Scientist: This site mixes greasy and aromatic side chains with charged ones, spread over helices and loops. How does a nanobody cover the former without stranding the latter? The target is a VapC family toxin from a Rhodospirillaceae bacterium.

Target: MTFIIDASVALKWYVEEEDSETARKLLQDTSRLEAPDLIIPEVTNFVWKKWRQHEFTQVQAESTVSSIMRLFETIHSSKTLSGHALNLSLTLDHPAYDCFYLACAEIRGAILVTADMKFHDKVKSSQFGDIVSSLDDLL

Starting nanobody: QVQLQESGGGLVQAGGSLRLSCAASGSDFADYALGWYRQAPGKQREFVAISIGGVNIYAGSVKGRFTISRDNAKNTVYLQMNSLEPEDTAVYYCNVRRKKASYWGQGTQVTVSA

Backbone model:
Amino acid sequence: MTFIIDASVALKWYVEEEDSETARKLLQDTSRLEAPDLIIPEVTNFVWKKWRQHEFTQVQAESTVSSIMRLFETIHSSKTLSGHALNLSLTLDHPAYDCFYLACAEIRGAILVTADMKFHDKVKSSQFGDIVSSLDDLL
Amino acid sequence: QVQLQESGGGLVQAGGSLRLSCAASGSDFADYALGWYRQAPGKQREFVAISIGGVNIYAGSVKGRFTISRDNAKNTVYLQMNSLEPEDTAVYYCNVRRKKASYWGQGTQVTVSA
Repeated sequence: MTFIIDASVALKWYVEEEDSETARKLLQDTSRLEAPDLIIPEVTNFVWKKWRQHEFTQVQAESTVSSIMRLFETIHSSKTLSGHALNLSLTLDHPAYDCFYLACAEIRGAILVTADMKFHDKVKSSQFGDIVSSLDDLL
Repeated sequence: QVQLQESGGGLVQAGGSLRLSCAASGSDFADYALGWYRQAPGKQREFVAISIGGVNIYAGSVKGRFTISRDNAKNTVYLQMNSLEPEDTAVYYCNVRRKKASYWGQGTQVTVSA
């Protein structure tokens, strides 16, 4: 099975917080993990914040950014996703950044896994409800 | 392909220490996510520790007692287990996540006697 992973899920791999153990189960099975390239600047900003807070060293921040790019089988170009993402954004009346992840899931015939329950619930109640999942739904 | 071999398990008295090793065979260094998990009889496999992106994370029940480390030159991950308790009795598995797949070792038995 192929999952599209958003930043809300991937960042839980690098911290110990609510649902981090569930998020790490995605790393433990044979499922294919993919993401749009938007995940790169999101992770980059996250590690910068952790460095500012003295929670990551510079080396840890650099290694995390490198690690995340190597955990995905495919990272999809925003250039190829943007038309689809805009269409979803207009259809759902929702900011485009999240819709890049959903567009990636739709084009790939995959399921988007997100820990953003506001976005999850909005998509779940729409015509796209069968391509989104929360961490709780993965068990 | 990647093959994982755990070693270092055994029988130890409560309060004792063990060091588990997991050696990866095959090609290139697989330093994406390296973890230890354990399964006691009749229980589900549970998280123990993970080393990911240079960050080490521990389950609450082992934090302060267990230390994960790695030797990238040897493709080996370690779990130093101190202050062992009978509740730590389990089969311990190492896990390596590579780009396309997760790989599991066969497990090593750790038994902590009262």

Colleague: Every structure and outcome here is a computed prediction, untested by experiment. Numbering runs sequentially along each chain, without antibody conventions. Initially, the binder's CDR2 lies against the target's Y14 and its neighbors, while CDR3 and the framework meet the stretch around Q28. Each mutant is compared with the parent, the best design so far.

Scientist: What do I50V, G53S and I57L do together?

Colleague: Predicted affinity falls sharply. In the parent, I50 rests on the target's R24, I57 covers Y14, V15 and E16, and G53 grazes the surface. The mutant has no reliable pose, so its contacts cannot explain the loss.

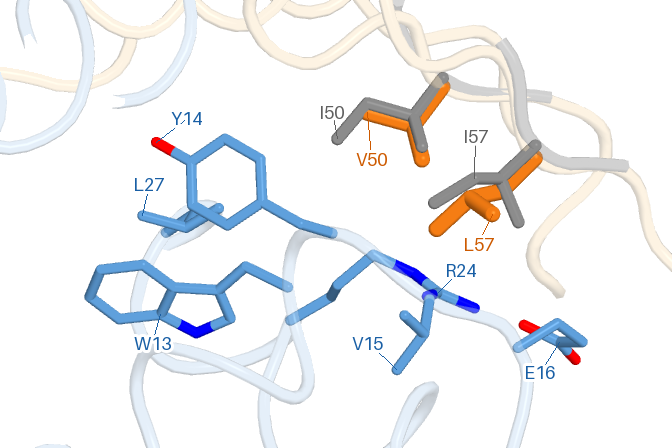
I50V and I57L, overlaid on the parent's pose near target Y14, E16 and R24, with old side chains gray, new ones orange and target residues blue. Here and below, any dashes link polar atoms that lie close in one sampled model; the discussion ignores those that don't recur across predictions.

Scientist: And G54T, N95L and S102N?

Colleague: They are computed to be unfavorable. T54 hydrogen-bonds to the target's S63, L95 leans on Q28, and N102 bonds to the backbone from L27 to D29. The binder's F47 loses target E21, but these mostly added contacts don't account for the decline.

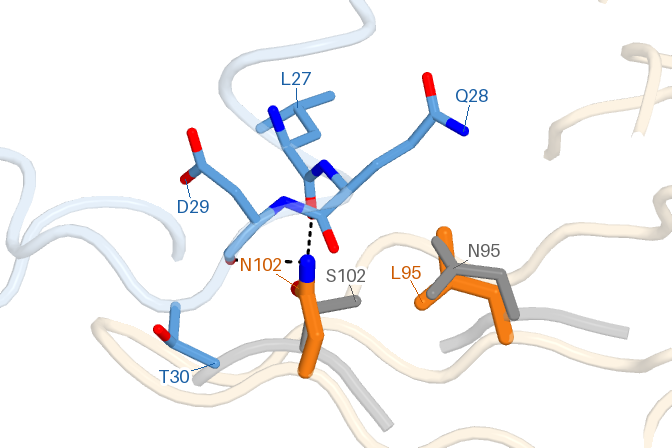
S102N and N95L beside target L27, Q28 and D29.

Scientist: How about G53T, G54N and K100D?

Colleague: That mutant is predicted to be harmless, but no better. T53 and N54 engage the target's S63, and N54 also touches V59, while D100 largely gives up the lysine's contact with E73. Gains and losses may cancel.

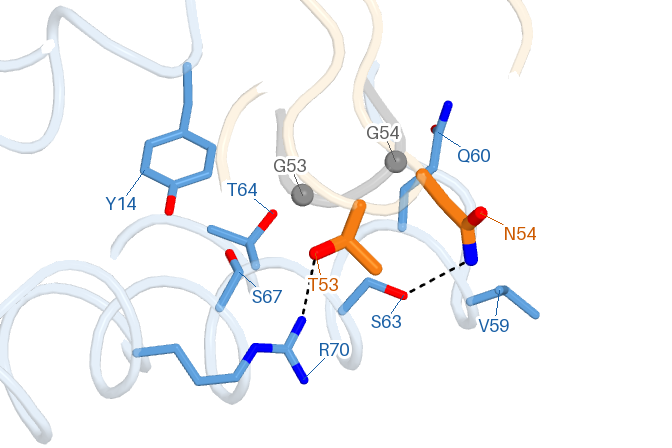
G53T and G54N near target V59 and S63.

Scientist: What about I52V alone?

Colleague: Predicted affinity falls. I52 nestles against the target's Y14 and L71, and with valine no dependable pose emerges. Valine is one carbon smaller, so I infer that isoleucine's reach and shape matter here.

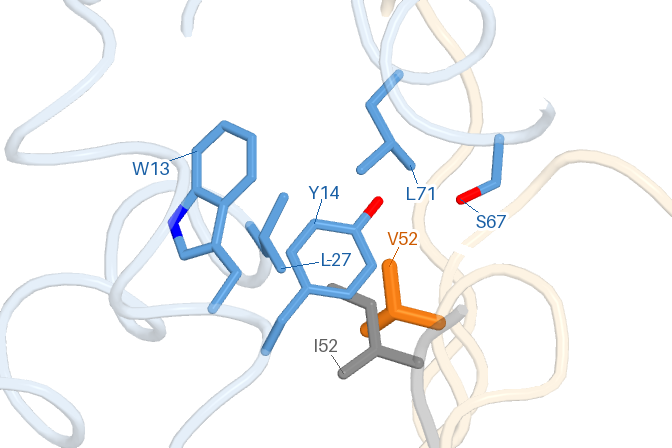
I52V near target Y14 and L71.

Scientist: And G54A alone?

Colleague: It is computed to be favorable and becomes the parent. Glycine only brushed the target, whereas alanine sits against V59 and Q60, and its backbone hydrogen-bonds to S63. The neighboring V55 also gains target Y14. A methyl group probably fills a small gap beside the helix with little need to shed bound water.

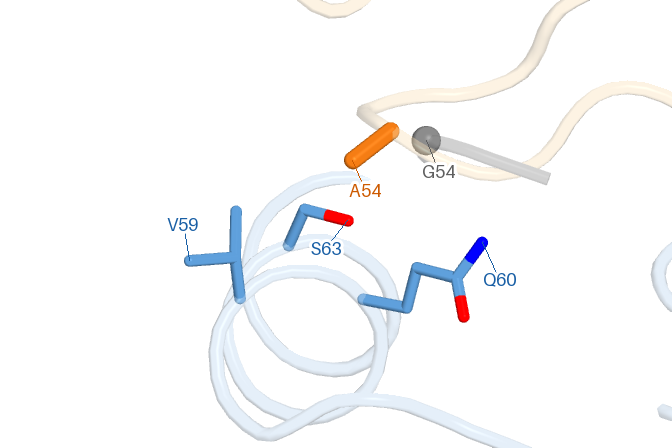
G54A beside target V59, Q60 and S63.

Scientist: What happens with R98S, K99G and A101G?

Colleague: They are predicted to be helpful, and all carry forward. K99 lay against the target's F72 and E73; G99 instead forms backbone-to-backbone hydrogen bonds with R70 and E73. Positions 98 and 101 make little contact before or after. Smaller residues may let CDR3 settle closer, though no single swap can take the credit.

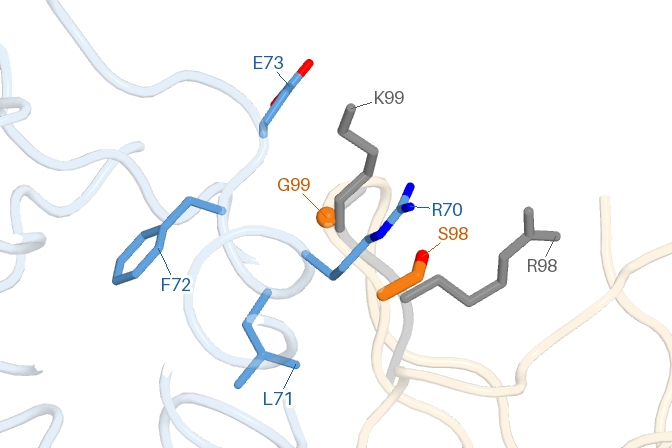
K99G and R98S near target R70, F72 and E73.

Scientist: How do A33W, V55L and R97E fare?

Colleague: Predicted affinity drops steeply, and the nanobody docks differently. W33 takes over the target's Y14, F56 and Q60, formerly covered by V55, while L55 moves to W13 and L27. R97 had bonded to the backbone of L26, D29 and S31, but E97 ends up by T57, V59 and Q60. Added bulk, reversed charge or both could drive the shift.

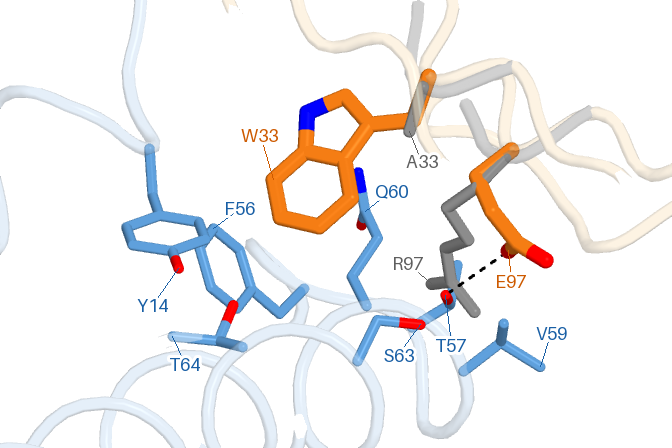
R97E and A33W near target Y14, F56, T57 and Q60, with the old binder overlaid on the new pose.

Scientist: What about D31G, I57M and S102D?

Colleague: Together they are computed to be strongly unfavorable. Removing D31 breaks a salt bridge with the target's R70. M57 keeps V15 and E16 but loses Y14, and both position 102 and W104 lose hydrogen bonds to Q28's backbone. Three separate patches suffer, so blame is hard to assign.

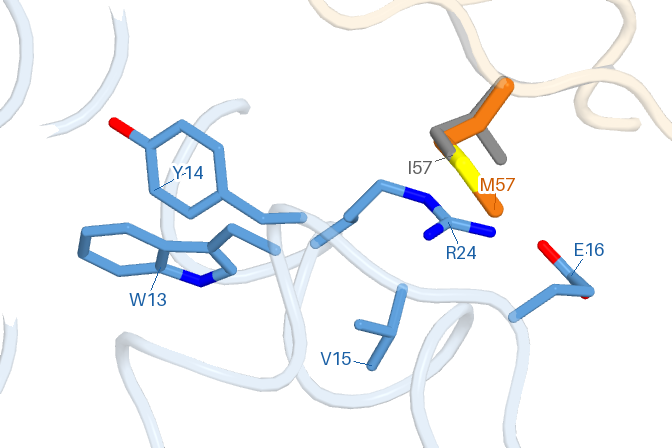
I57M near target Y14, V15 and E16.

Scientist: And R97W, S98E and G99L?

Colleague: They are predicted to be very harmful. W97 still covers the target's L27 and L33 and adds L71, but bonds only to L27's backbone, abandoning arginine's partners. L99 trades backbone bonding for contact with F72, and E98 finds no steady partner. Extra hydrophobic contact seems a poor substitute for those hydrogen bonds.

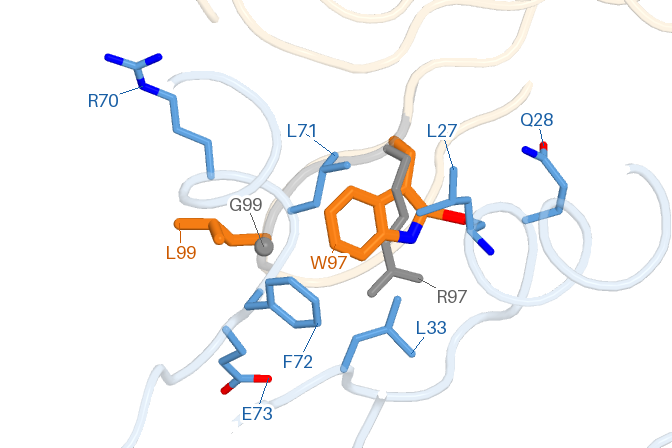
R97W and G99L near target L27, L33, L71 and F72.

Scientist: What do V55F, I57F and S102A give?

Colleague: Predicted affinity rises, making this the parent. F55 covers the target's Y14, F56 and Q60, as valine did, while F57 keeps Y14, V15 and E16 and adds R24. Broad rings plausibly suit these aromatic neighbors and arginine's flat end. A102 stays against Q28 without serine's hydrogen bond, and the binder's D31 and R97 gain bonds to S67 and L27, respectively. The benefit belongs to the set.

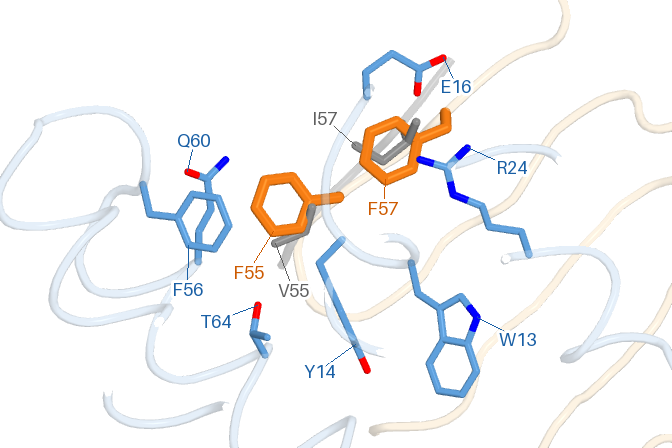
I57F and V55F near target Y14, R24, F56 and Q60.

Scientist: How about D31S, A54Q and G101T?

Colleague: The combination is computed to be unfavorable. S31 still touches the target's R70, but loses aspartate's salt bridge and its bonds to S66 and S67. The binder's R97 also loses a salt bridge with E73. Q54 adds contact with V59 and S63, and T101 bonds to T30's backbone, apparently without making up for the lost charge pairs.

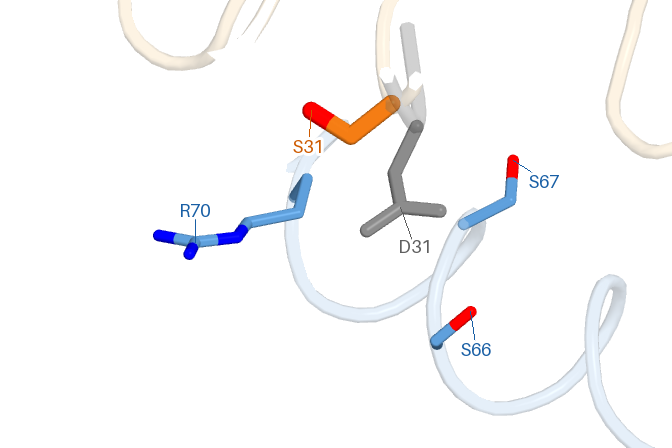
D31S near target S66, S67 and R70.

Scientist: And D31S with I52L and G101D?

Colleague: Predicted affinity falls a long way. The same salt bridges disappear, although the binder's D28 picks up target R70. L52 spreads from Y14 onto W13 and L27, while the binder's I50 loses R24 and Y32 loses R70. D101 merely skims T30. Leucine's different branching may disturb its neighbors, but that swap isn't isolated.

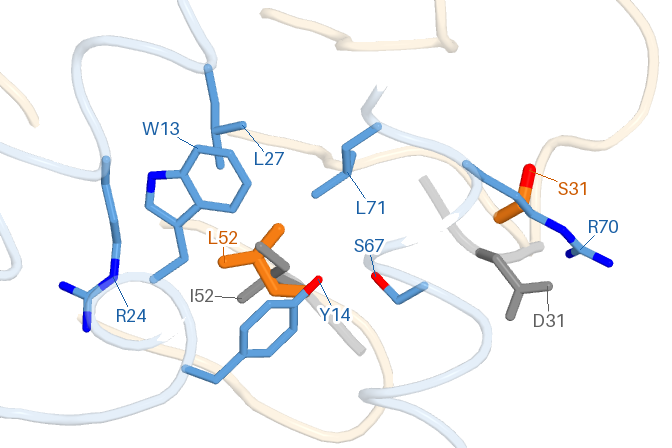
I52L and D31S near target W13, Y14, L27 and R70.

Scientist: What does R97E do alone?

Colleague: It is predicted to be severely harmful. R97 donates hydrogen bonds to the backbone of the target's L26, L27, D29 and S31, lies along L27 and L33, and pairs with E73. With glutamate, there is no trustworthy pose. Its side chain is shorter, cannot donate those bonds and would repel E73, all likely reasons for the loss.

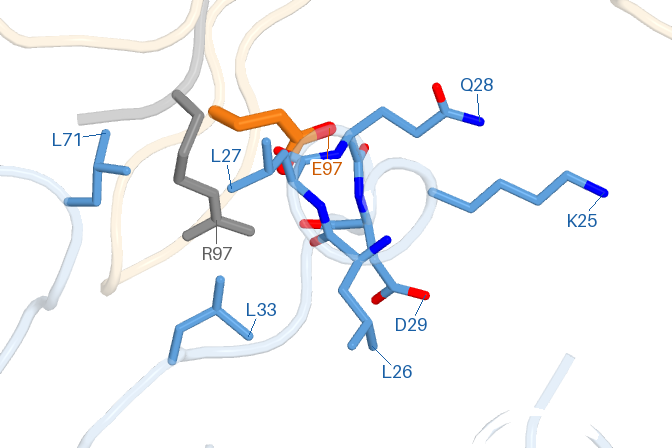
R97E, overlaid on the parent's pose near target L26, L27, D29 and L33.

Scientist: What about D28G, I52L and F57Q?

Colleague: This mutant is computed to be highly unfavorable. The binder's position 28 has no steady contact either way. L52 again reaches the target's W13, now with L71. Q57 hydrogen-bonds to R24 but uncovers Y14, V15 and E16, suggesting that one polar bond cannot replace the ring's coverage.

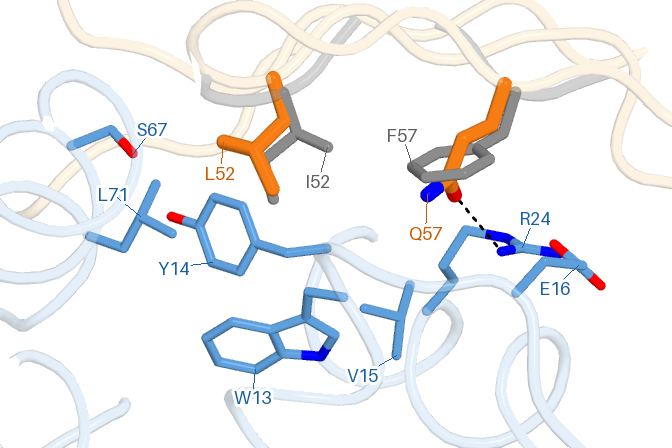
F57Q and I52L near target W13, Y14, E16 and R24.

Scientist: And F55G, F57I and G99A?

Colleague: Predicted affinity declines heavily. G55 leaves the target's Y14 and F56 and hardly reaches Q60, while I57 loses R24. A99 preserves the backbone bond to R70, but the binder's D31 and R97 lose some hydrogen bonds. Emptying position 55 is a plausible cause, though the swaps come together.

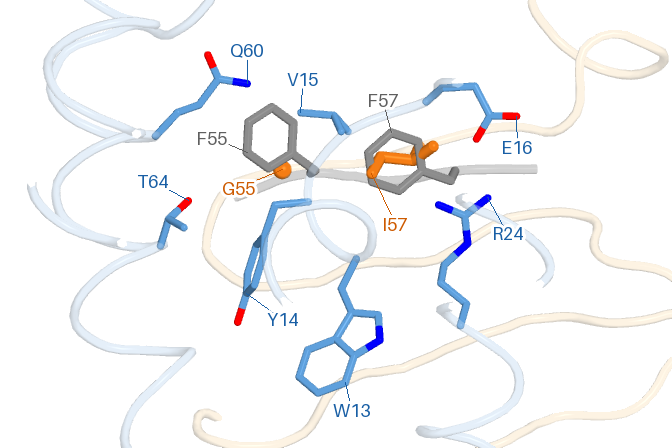
F57I and F55G near target Y14, R24 and Q60.

Scientist: Which design comes out best overall?

Colleague: The one carrying G54A, V55F, I57F, R98S, K99G, A101G and S102A. Its predicted affinity is far above the start's, and its interface is modelled with confidence.

Final nanobody: QVQLQESGGGLVQAGGSLRLSCAASGSDFADYALGWYRQAPGKQREFVAISIGAFNFYAGSVKGRFTISRDNAKNTVYLQMNSLEPEDTAVYYCNVRSGKGAYWGQGTQVTVSA

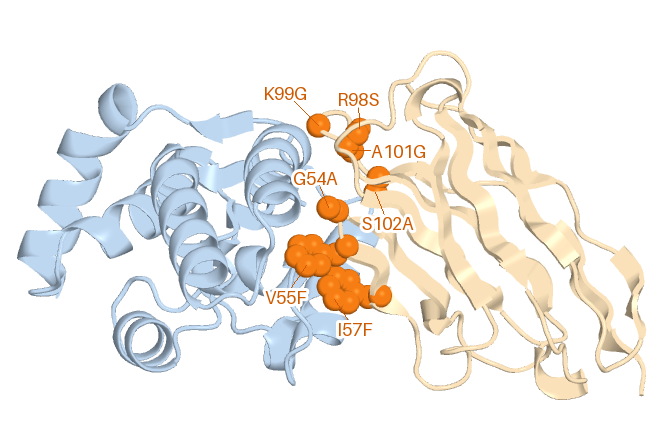
The final complex, with the target pale blue, the binder pale orange and side chains that differ from the start as orange spheres.

Scientist: So what does this target want from a binder?

Colleague: The predictions favor arginine at binder position 97, bonding to the target's backbone from L26 to S31 and pairing with E73. Around the target's Y14, they favor isoleucine at 52 and phenylalanines at 55 and 57, with alanine at 54 against Q60. Aspartate at 31 complements target R70, glycine at 99 accompanies backbone bonding to that same residue, and the framework's Y37 and W104 hold Q28 throughout the successive parents.

Single swaps support only R97, I52 and A54; the other preferences rest on combinations or contacts. The predictions argue against reversing the charge at 97 or shortening 52 and, less directly, against leucine at 52, removing the acid at 31, stripping hydrophobic cover from 55 and 57, or trading CDR3's hydrogen bonds for bulk.